# Substitutions in a minibinder against an McjB C-terminal domain-containing protein

The starting design was a helical minibinder of 73 residues, lying with its first and third helices against the microcin J25-processing protein McjB C-terminal domain-containing protein from Lachnospiraceae.

Target sequence: MGIIARGYRFIRYNEHKALTLKAWVLSARFRFQMLYEDTAKLNKKWGIEGEETPEEATLDEYRFCKRVAYAVNQVCNKTKWESKCLVRALTAQRLMAEKGIESTMYLGCKELDGKMVAHAWIRVGRMYVTGGNGTAEGYGVVAKFKSRMK

Starting design: MSKEELYESIIKDQKEMLRQYKLNKKNPKLQKKIMKIYRALKEGERKYLKTGNVEYVRQAVMQAIILILKQLQ

Co-folded model of the target and the binder:
Amino acid sequence: MGIIARGYRFIRYNEHKALTLKAWVLSARFRFQMLYEDTAKLNKKWGIEGEETPEEATLDEYRFCKRVAYAVNQVCNKTKWESKCLVRALTAQRLMAEKGIESTMYLGCKELDGKMVAHAWIRVGRMYVTGGNGTAEGYGVVAKFKSRMK
Amino acid sequence: MSKEELYESIIKDQKEMLRQYKLNKKNPKLQKKIMKIYRALKEGERKYLKTGNVEYVRQAVMQAIILILKQLQ
Repeated sequence: MGIIARGYRFIRYNEHKALTLKAWVLSARFRFQMLYEDTAKLNKKWGIEGEETPEEATLDEYRFCKRVAYAVNQVCNKTKWESKCLVRALTAQRLMAEKGIESTMYLGCKELDGKMVAHAWIRVGRMYVTGGNGTAEGYGVVAKFKSRMK
Repeated sequence: MSKEELYESIIKDQKEMLRQYKLNKKNPKLQKKIMKIYRALKEGERKYLKTGNVEYVRQAVMQAIILILKQLQ
């Protein structure tokens, strides 16, 4: 293995650590925001309601989104429970927006064993970055948000 | 979804919230959270019945989802 290949792995490792640290900080910030901010005001920050992004993205965009998905899931798996799907989606949205990558975040619900179950997930191109494909899992979409790029 | 389907959905959701409220009599913090969701759904229904604008129902269901995701899930 050459010096160039070792240097590349070192750079990739440090980029992952930086992305993971950002994911940790953002997830904590969004979790704090969930606890204290009014819901009617909160969703106005998530982008343009009712709009969707195209089903197209570049290979470089998909590559970055895979790194975002891994980092967000790694961070959020160290905290408890399904209540984190909105925080995961918002964290991924912010990380991707910082790299100029537009996303569509979905809020949906379904009935499971007589109970209303809610879910949040986020898509770039044809990739579901966090939360999976909620429509394929039976969730009806109630709201969608196209991320703001700035 | 038709206006009738959306209206039936919000009524069904309200009934489920009341059922969950009654099932959690020993957990007043959870009951408070459930009642907040119920009131959001009820306000959306009220605005829809007053205006005829079904968008109030969709917005109410969206607010309920946000409350569930931040408080219960």

Along binder helix 3, Val61, Met62, Ile65, Ile66, Ile68 and Leu69 covered a largely nonpolar surface that included target Trp46, Leu86, Leu107, Ala118 and Val142. Binder Arg58, Lys70 and Gln73 made polar contacts at either end, while helix 1 met target Glu111, Lys115 and Met116. All structures and binding outcomes here are computed predictions, not measurements.

## L23K+M62I

With L23K+M62I, the binder was predicted to bind worse than the starting design. Binder position 23 had no stable contact in either form. Met62 had rested against target Glu49 and Ala143, whereas isoleucine kept only Ala143, and binder Lys12 and Arg58 each lost a polar interaction. The branched side chain may lack methionine's reach, although M62I was not tested alone.

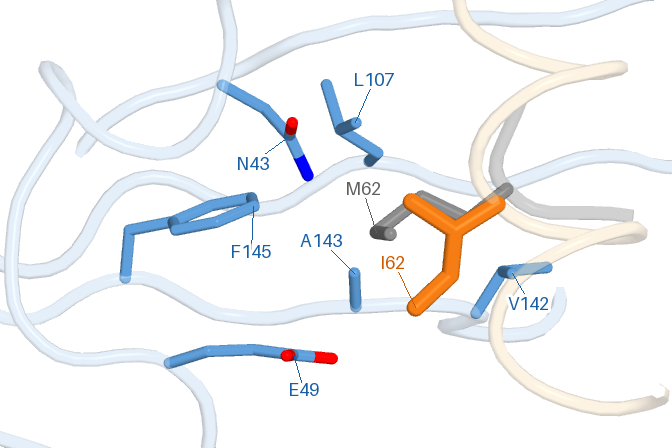
M62I near target Glu49 and Ala143, with the old side chain gray, the new one orange and target residues blue. Only one of the repeated predictions is pictured each time, with dashes for its possible hydrogen bonds; only those that persist from model to model count as bonds in the text.

## R58Y

Introducing R58Y severely impaired predicted binding, and the mutant could not be placed reliably on the target. Binder Arg58 had formed a salt bridge with target Glu49 and a hydrogen bond to the target backbone at Val142. An uncharged aromatic ring presumably could not serve both partners.

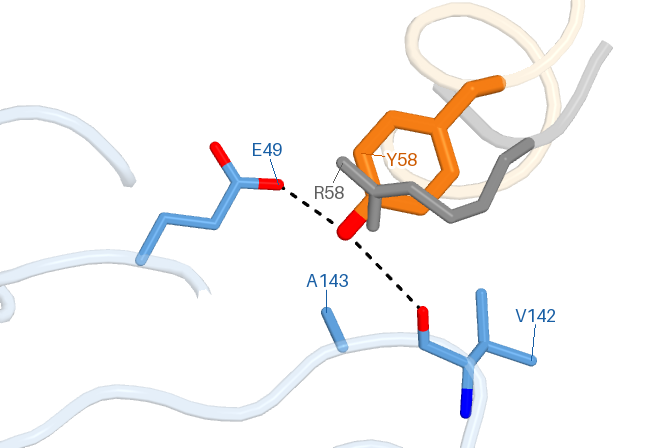
R58Y beside target Glu49, Val142 and Ala143.

## M62F+Q73L

Modelled binding after M62F+Q73L was far worse than that of the starting design, with no dependable pose. Phenylalanine may be too rigid for the space by target Glu49 and Ala143, and leucine lacks the amide through which binder Gln73 bonded to the backbone of target Ala118. Either could have been responsible.

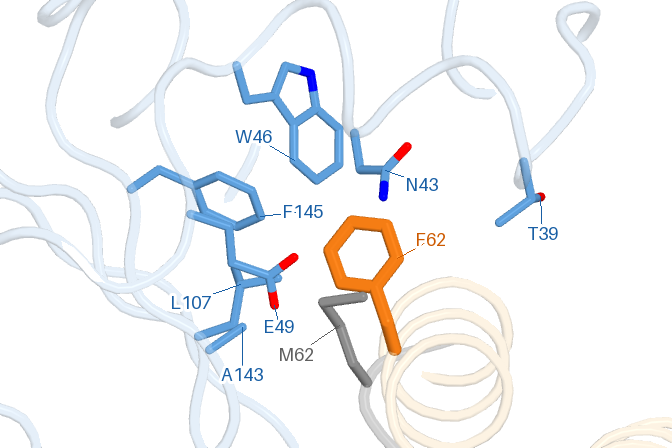
M62F among target Trp46, Glu49, Ala143 and Phe145.

## R58K+L69M

The computed effect of R58K+L69M was strongly detrimental, leaving the binder's placement uncertain. Lysine keeps the charge of binder Arg58 but not its forked hydrogen-bonding group. Methionine may also have fitted less well than leucine against target Leu86, Ala118 and His119.

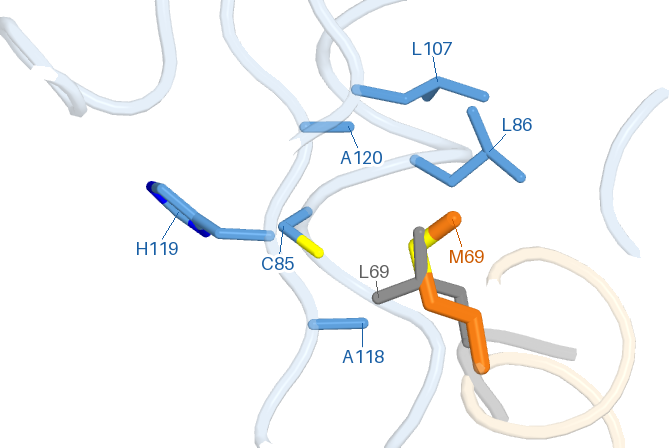
L69M near target Leu86, Ala118 and His119.

## Q63K+L67R

Following Q63K+L67R, the complex was predicted to be about equally stable. Both original residues had leaned on target Thr39. Binder Arg67 still did and Lys63 only grazed it, suggesting that this edge of helix 3 accommodates positive charge.

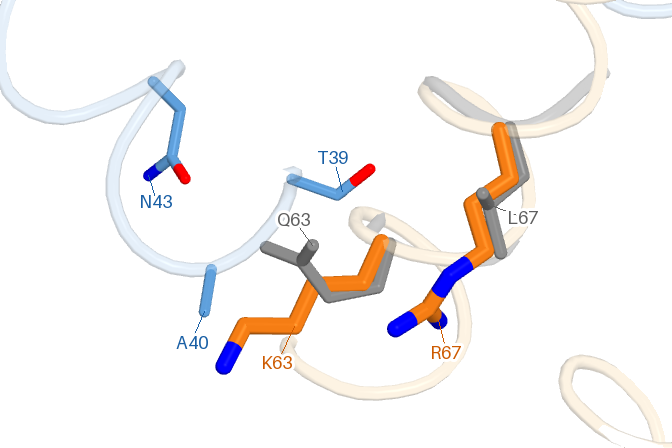
Q63K+L67R beside target Thr39, Ala40 and Asn43.

## Q63E

The Q63E mutant was expected to bind about as well as the starting design. Glutamate made little contact with target Thr39, and binder Gln73 lost its hydrogen bond to target Ala118. Tolerance of either charge implied that position 63 contributed little.

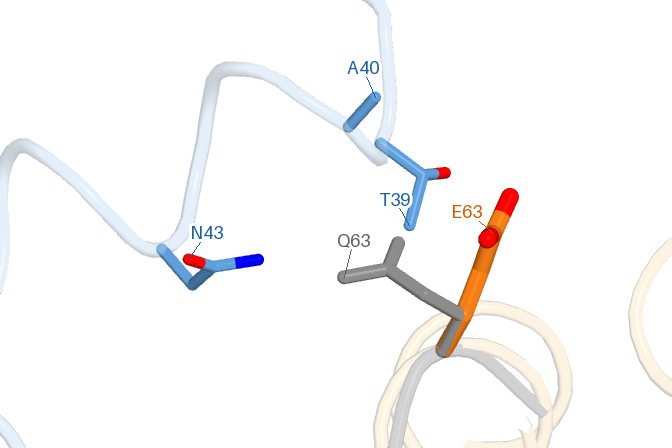
Q63E near target Thr39 and Asn43.

## D13K+Q73G

Together, D13K+Q73G improved predicted binding, and this mutant became the best design so far. Binder Lys13 lay against target Met116, as aspartate had, while Gly73 gave up hydrogen bonds to target Ser83 and Ala118. These contacts do not explain the gain, though lysine's longer aliphatic stem may suit a methionine neighbour.

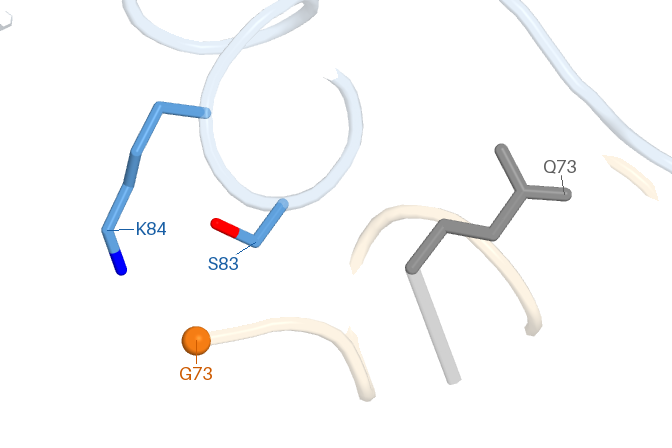
Q73G by target Ser83 and Lys84, with the old binder laid onto the new pose.

## R58L+V61E

After R58L+V61E, predicted binding fell far below that of the best design so far. Binder Leu58 lost the links to target Glu49 and Val142, and Glu61 scarcely reached Val142, which valine had covered. Losing a salt bridge and placing a carboxylate by a nonpolar patch could both be costly.

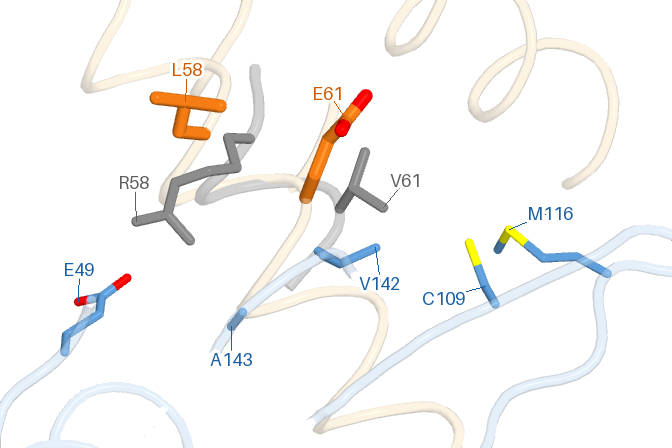
R58L+V61E near target Glu49, Cys109 and Val142.

## Q71F+G73Q

The modelled effect of Q71F+G73Q was favorable, and both substitutions were carried forward. Restored binder Gln73 regained its hydrogen bonds to the target backbone at Ser83 and Ala118, although binder Lys70 lost contact with target Thr39 and Leu42. Position 71 had no persistent contact before or after, and the two contributions could not be separated.

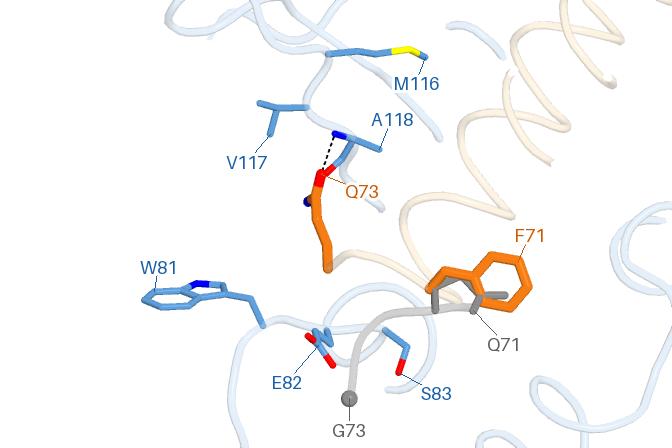
Q71F+G73Q near target Ser83 and Ala118, with the old binder laid onto the new pose.

## R19K

Following R19K, the computed stability of the complex was essentially unchanged. Binder Arg19 had only brushed target Asp113, Gly114 and Lys115, so lysine's loss of these contacts apparently cost little.

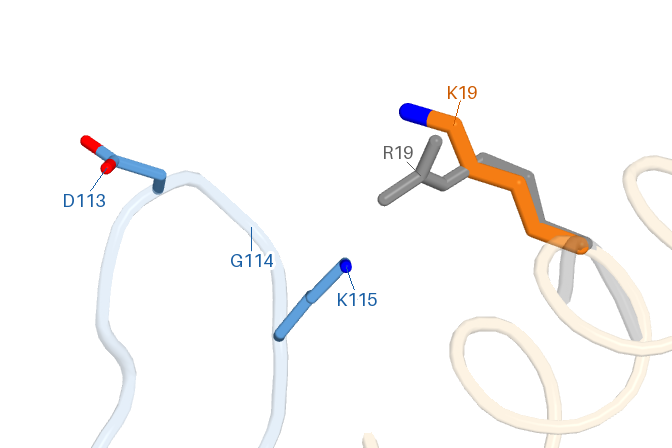
R19K beside target Asp113, Gly114 and Lys115.

## Q20Y+Q73N

With Q20Y+Q73N, the binder was predicted to bind far worse. Binder Tyr20 still lay against target Lys115, while the shorter Asn73 kept the hydrogen bond to target Ala118 but lost its packing there and the bond to target Ser83. Binder Lys12 and Arg58 also lost polar contacts, suggesting a disturbance across the interface.

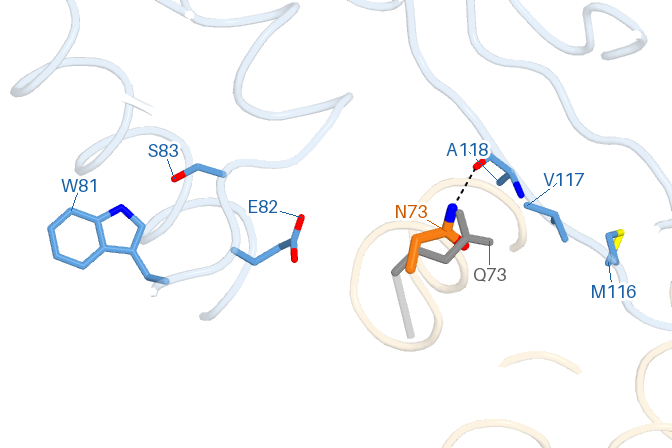
Q73N near target Ser83, Val117 and Ala118.

## Q20E

On its own, Q20E impaired predicted binding. Binder Gln20 had rested on target Lys115, and glutamate turned that contact into a salt bridge. The contacts do not account for the decline, though an exposed ion pair may not repay the cost of displacing water.

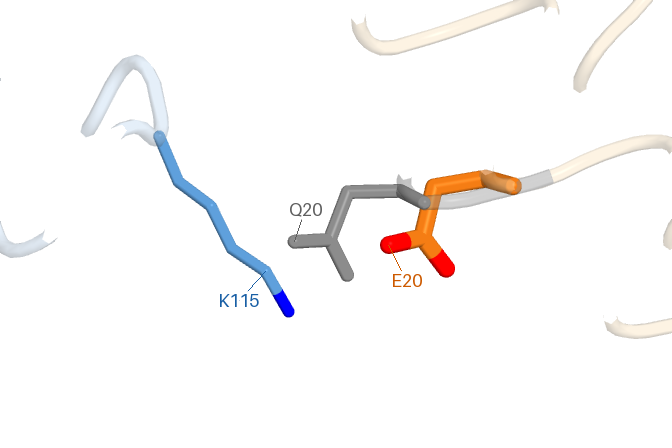
Q20E beside target Lys115.

## R19K+I66E

Modelled binding after R19K+I66E was worse than that of the best design so far, and the pose changed. Binder Ile66 had nestled against target Thr39, Trp46 and Leu107; glutamate kept only Thr39 and approached the like charge of target Asp38. Since R19K alone was neutral, I66E was the likely cause.

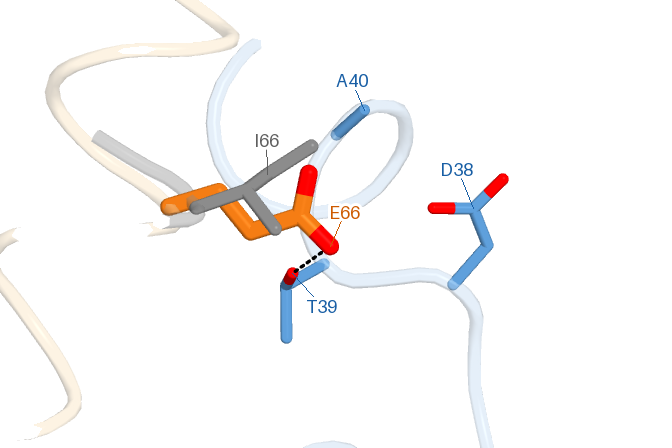
I66E near target Asp38 and Thr39, with the old binder laid onto the new pose.

## K13F

The predicted effect of K13F was favorable, making this mutant the best design so far. Binder Phe13 retained the contact with target Met116 and extended to target Cys109. Aromatic rings pair well with sulfur-containing side chains, which may have outweighed the packing lost by binder Gln20, Leu67 and Ile68. Binder Met1 also settled onto target Gly140 and Val141.

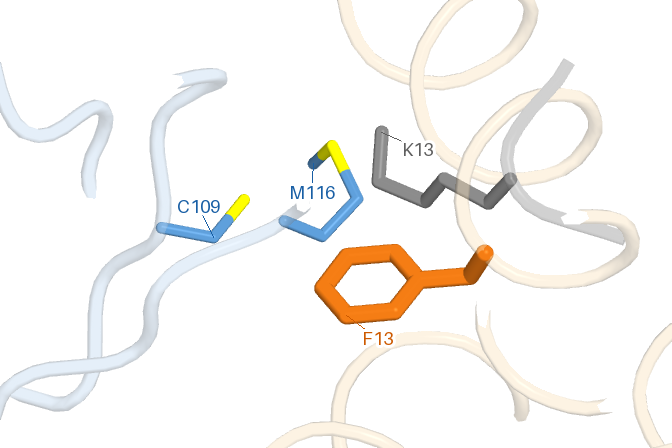
K13F beside target Cys109 and Met116.

## Q63T+I65T

Following Q63T+I65T, the modelled complex was about as stable as before. Binder position 63 lost only marginal contacts, but Thr65 merely skimmed target Leu107, Gly108, Cys109, Ala118 and Val142, all previously covered by isoleucine. New packing by binder Met62 and Ile68 may have compensated.

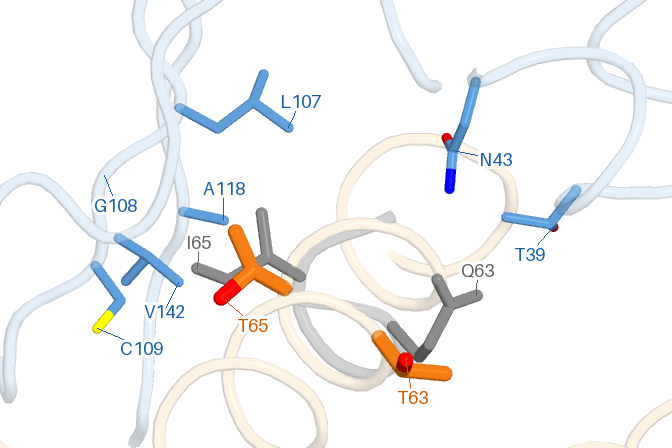
Q63T+I65T near target Thr39, Leu107, Cys109 and Val142.

## Q59H+V61W

The Q59H+V61W mutant was expected to bind far worse. Binder His59 lost a faint contact with target Glu49, while Trp61 reached target Cys109 as well as Val142. Binder Met1 lost its packing and Glu16 its hydrogen bond, so the bulky ring may have displaced helix 1.

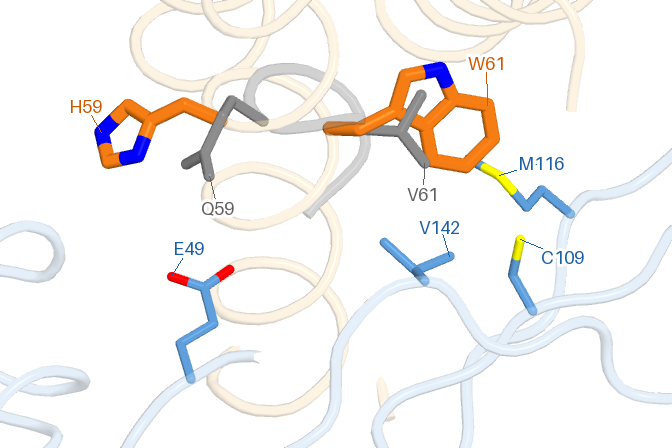
Q59H+V61W near target Glu49, Cys109 and Val142.

## K12N+Q63S

Introducing K12N+Q63S had no appreciable effect on predicted binding. Binder Asn12 stayed against target Met116 but lost the salt bridge to target Glu111, and Ser63 made no lasting contact. That salt bridge therefore appeared dispensable in this background.

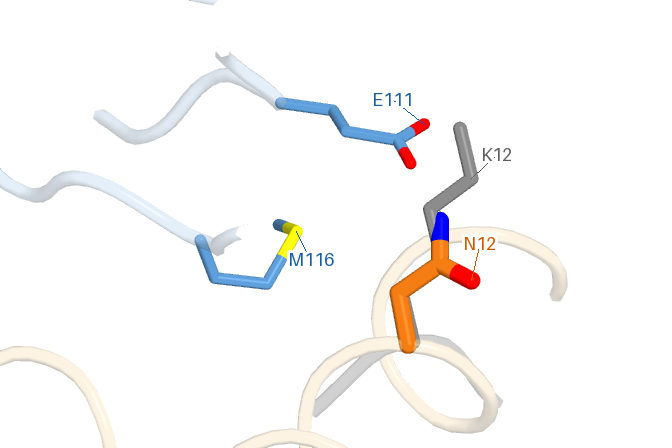
K12N beside target Glu111 and Met116.

## M1L+I65W

Computed binding after M1L+I65W was far worse than that of the best design so far. Binder residue 1 moved from target Gly140 and Val141 to Val142. Binder Trp65 newly reached target Leu86, His119 and Ala120 but left Cys109, while binder Lys12 lost its contacts. The indole may have been too large for close seating, although it was not tested alone.

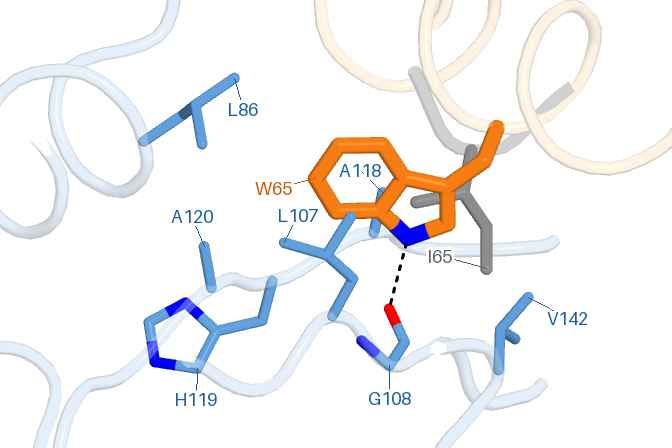
I65W among target Leu86, Leu107, Ala118 and His119.

## E16D+F71Y

The predicted effect of E16D+F71Y was neutral. Binder Asp16 preserved both the packing on target Met116 and the hydrogen bond to its backbone. Binder Tyr71 exchanged phenylalanine's packing on target Leu35 for a hydrogen bond to that residue's backbone, apparently an even trade.

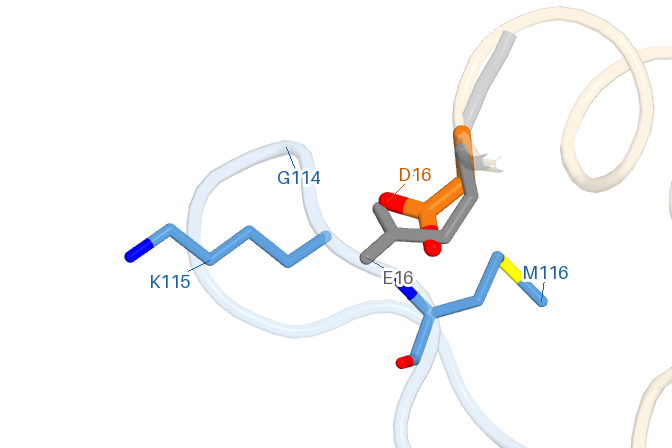
E16D near target Gly114, Lys115 and Met116.

## What the target wants from a binder

The best design overall was the K13F mutant. It differed from the start by D13F+Q71F and was predicted to bind far better.

Final design: MSKEELYESIIKFQKEMLRQYKLNKKNPKLQKKIMKIYRALKEGERKYLKTGNVEYVRQAVMQAIILILKFLQ

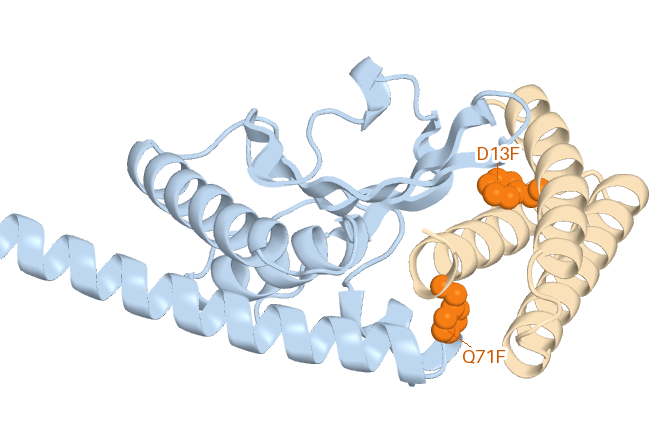
The final complex, with the target pale blue, the binder pale orange and the side chains that differ from the start as orange spheres.

The predictions favor a helix 3 with moderately sized nonpolar side chains at binder positions 61, 62, 65, 66 and 69, flanked by Arg58 reaching target Glu49 and Val142 and by Gln73 bonding to target Ala118. On helix 1, they favor phenylalanine at position 13, against target Cys109 and Met116. Binder positions 12, 16, 19, 63, 67 and 71 appeared more permissive, and Thr65 and Gly73 were each accommodated in a double mutant.

The predictions argue against replacing binder Arg58 or placing glutamate at positions 20 or 66. With less certainty, because the substitutions came in pairs, they also disfavor tryptophan at 61 or 65, glutamate at 61, isoleucine or phenylalanine at 62, and leucine or asparagine at 73.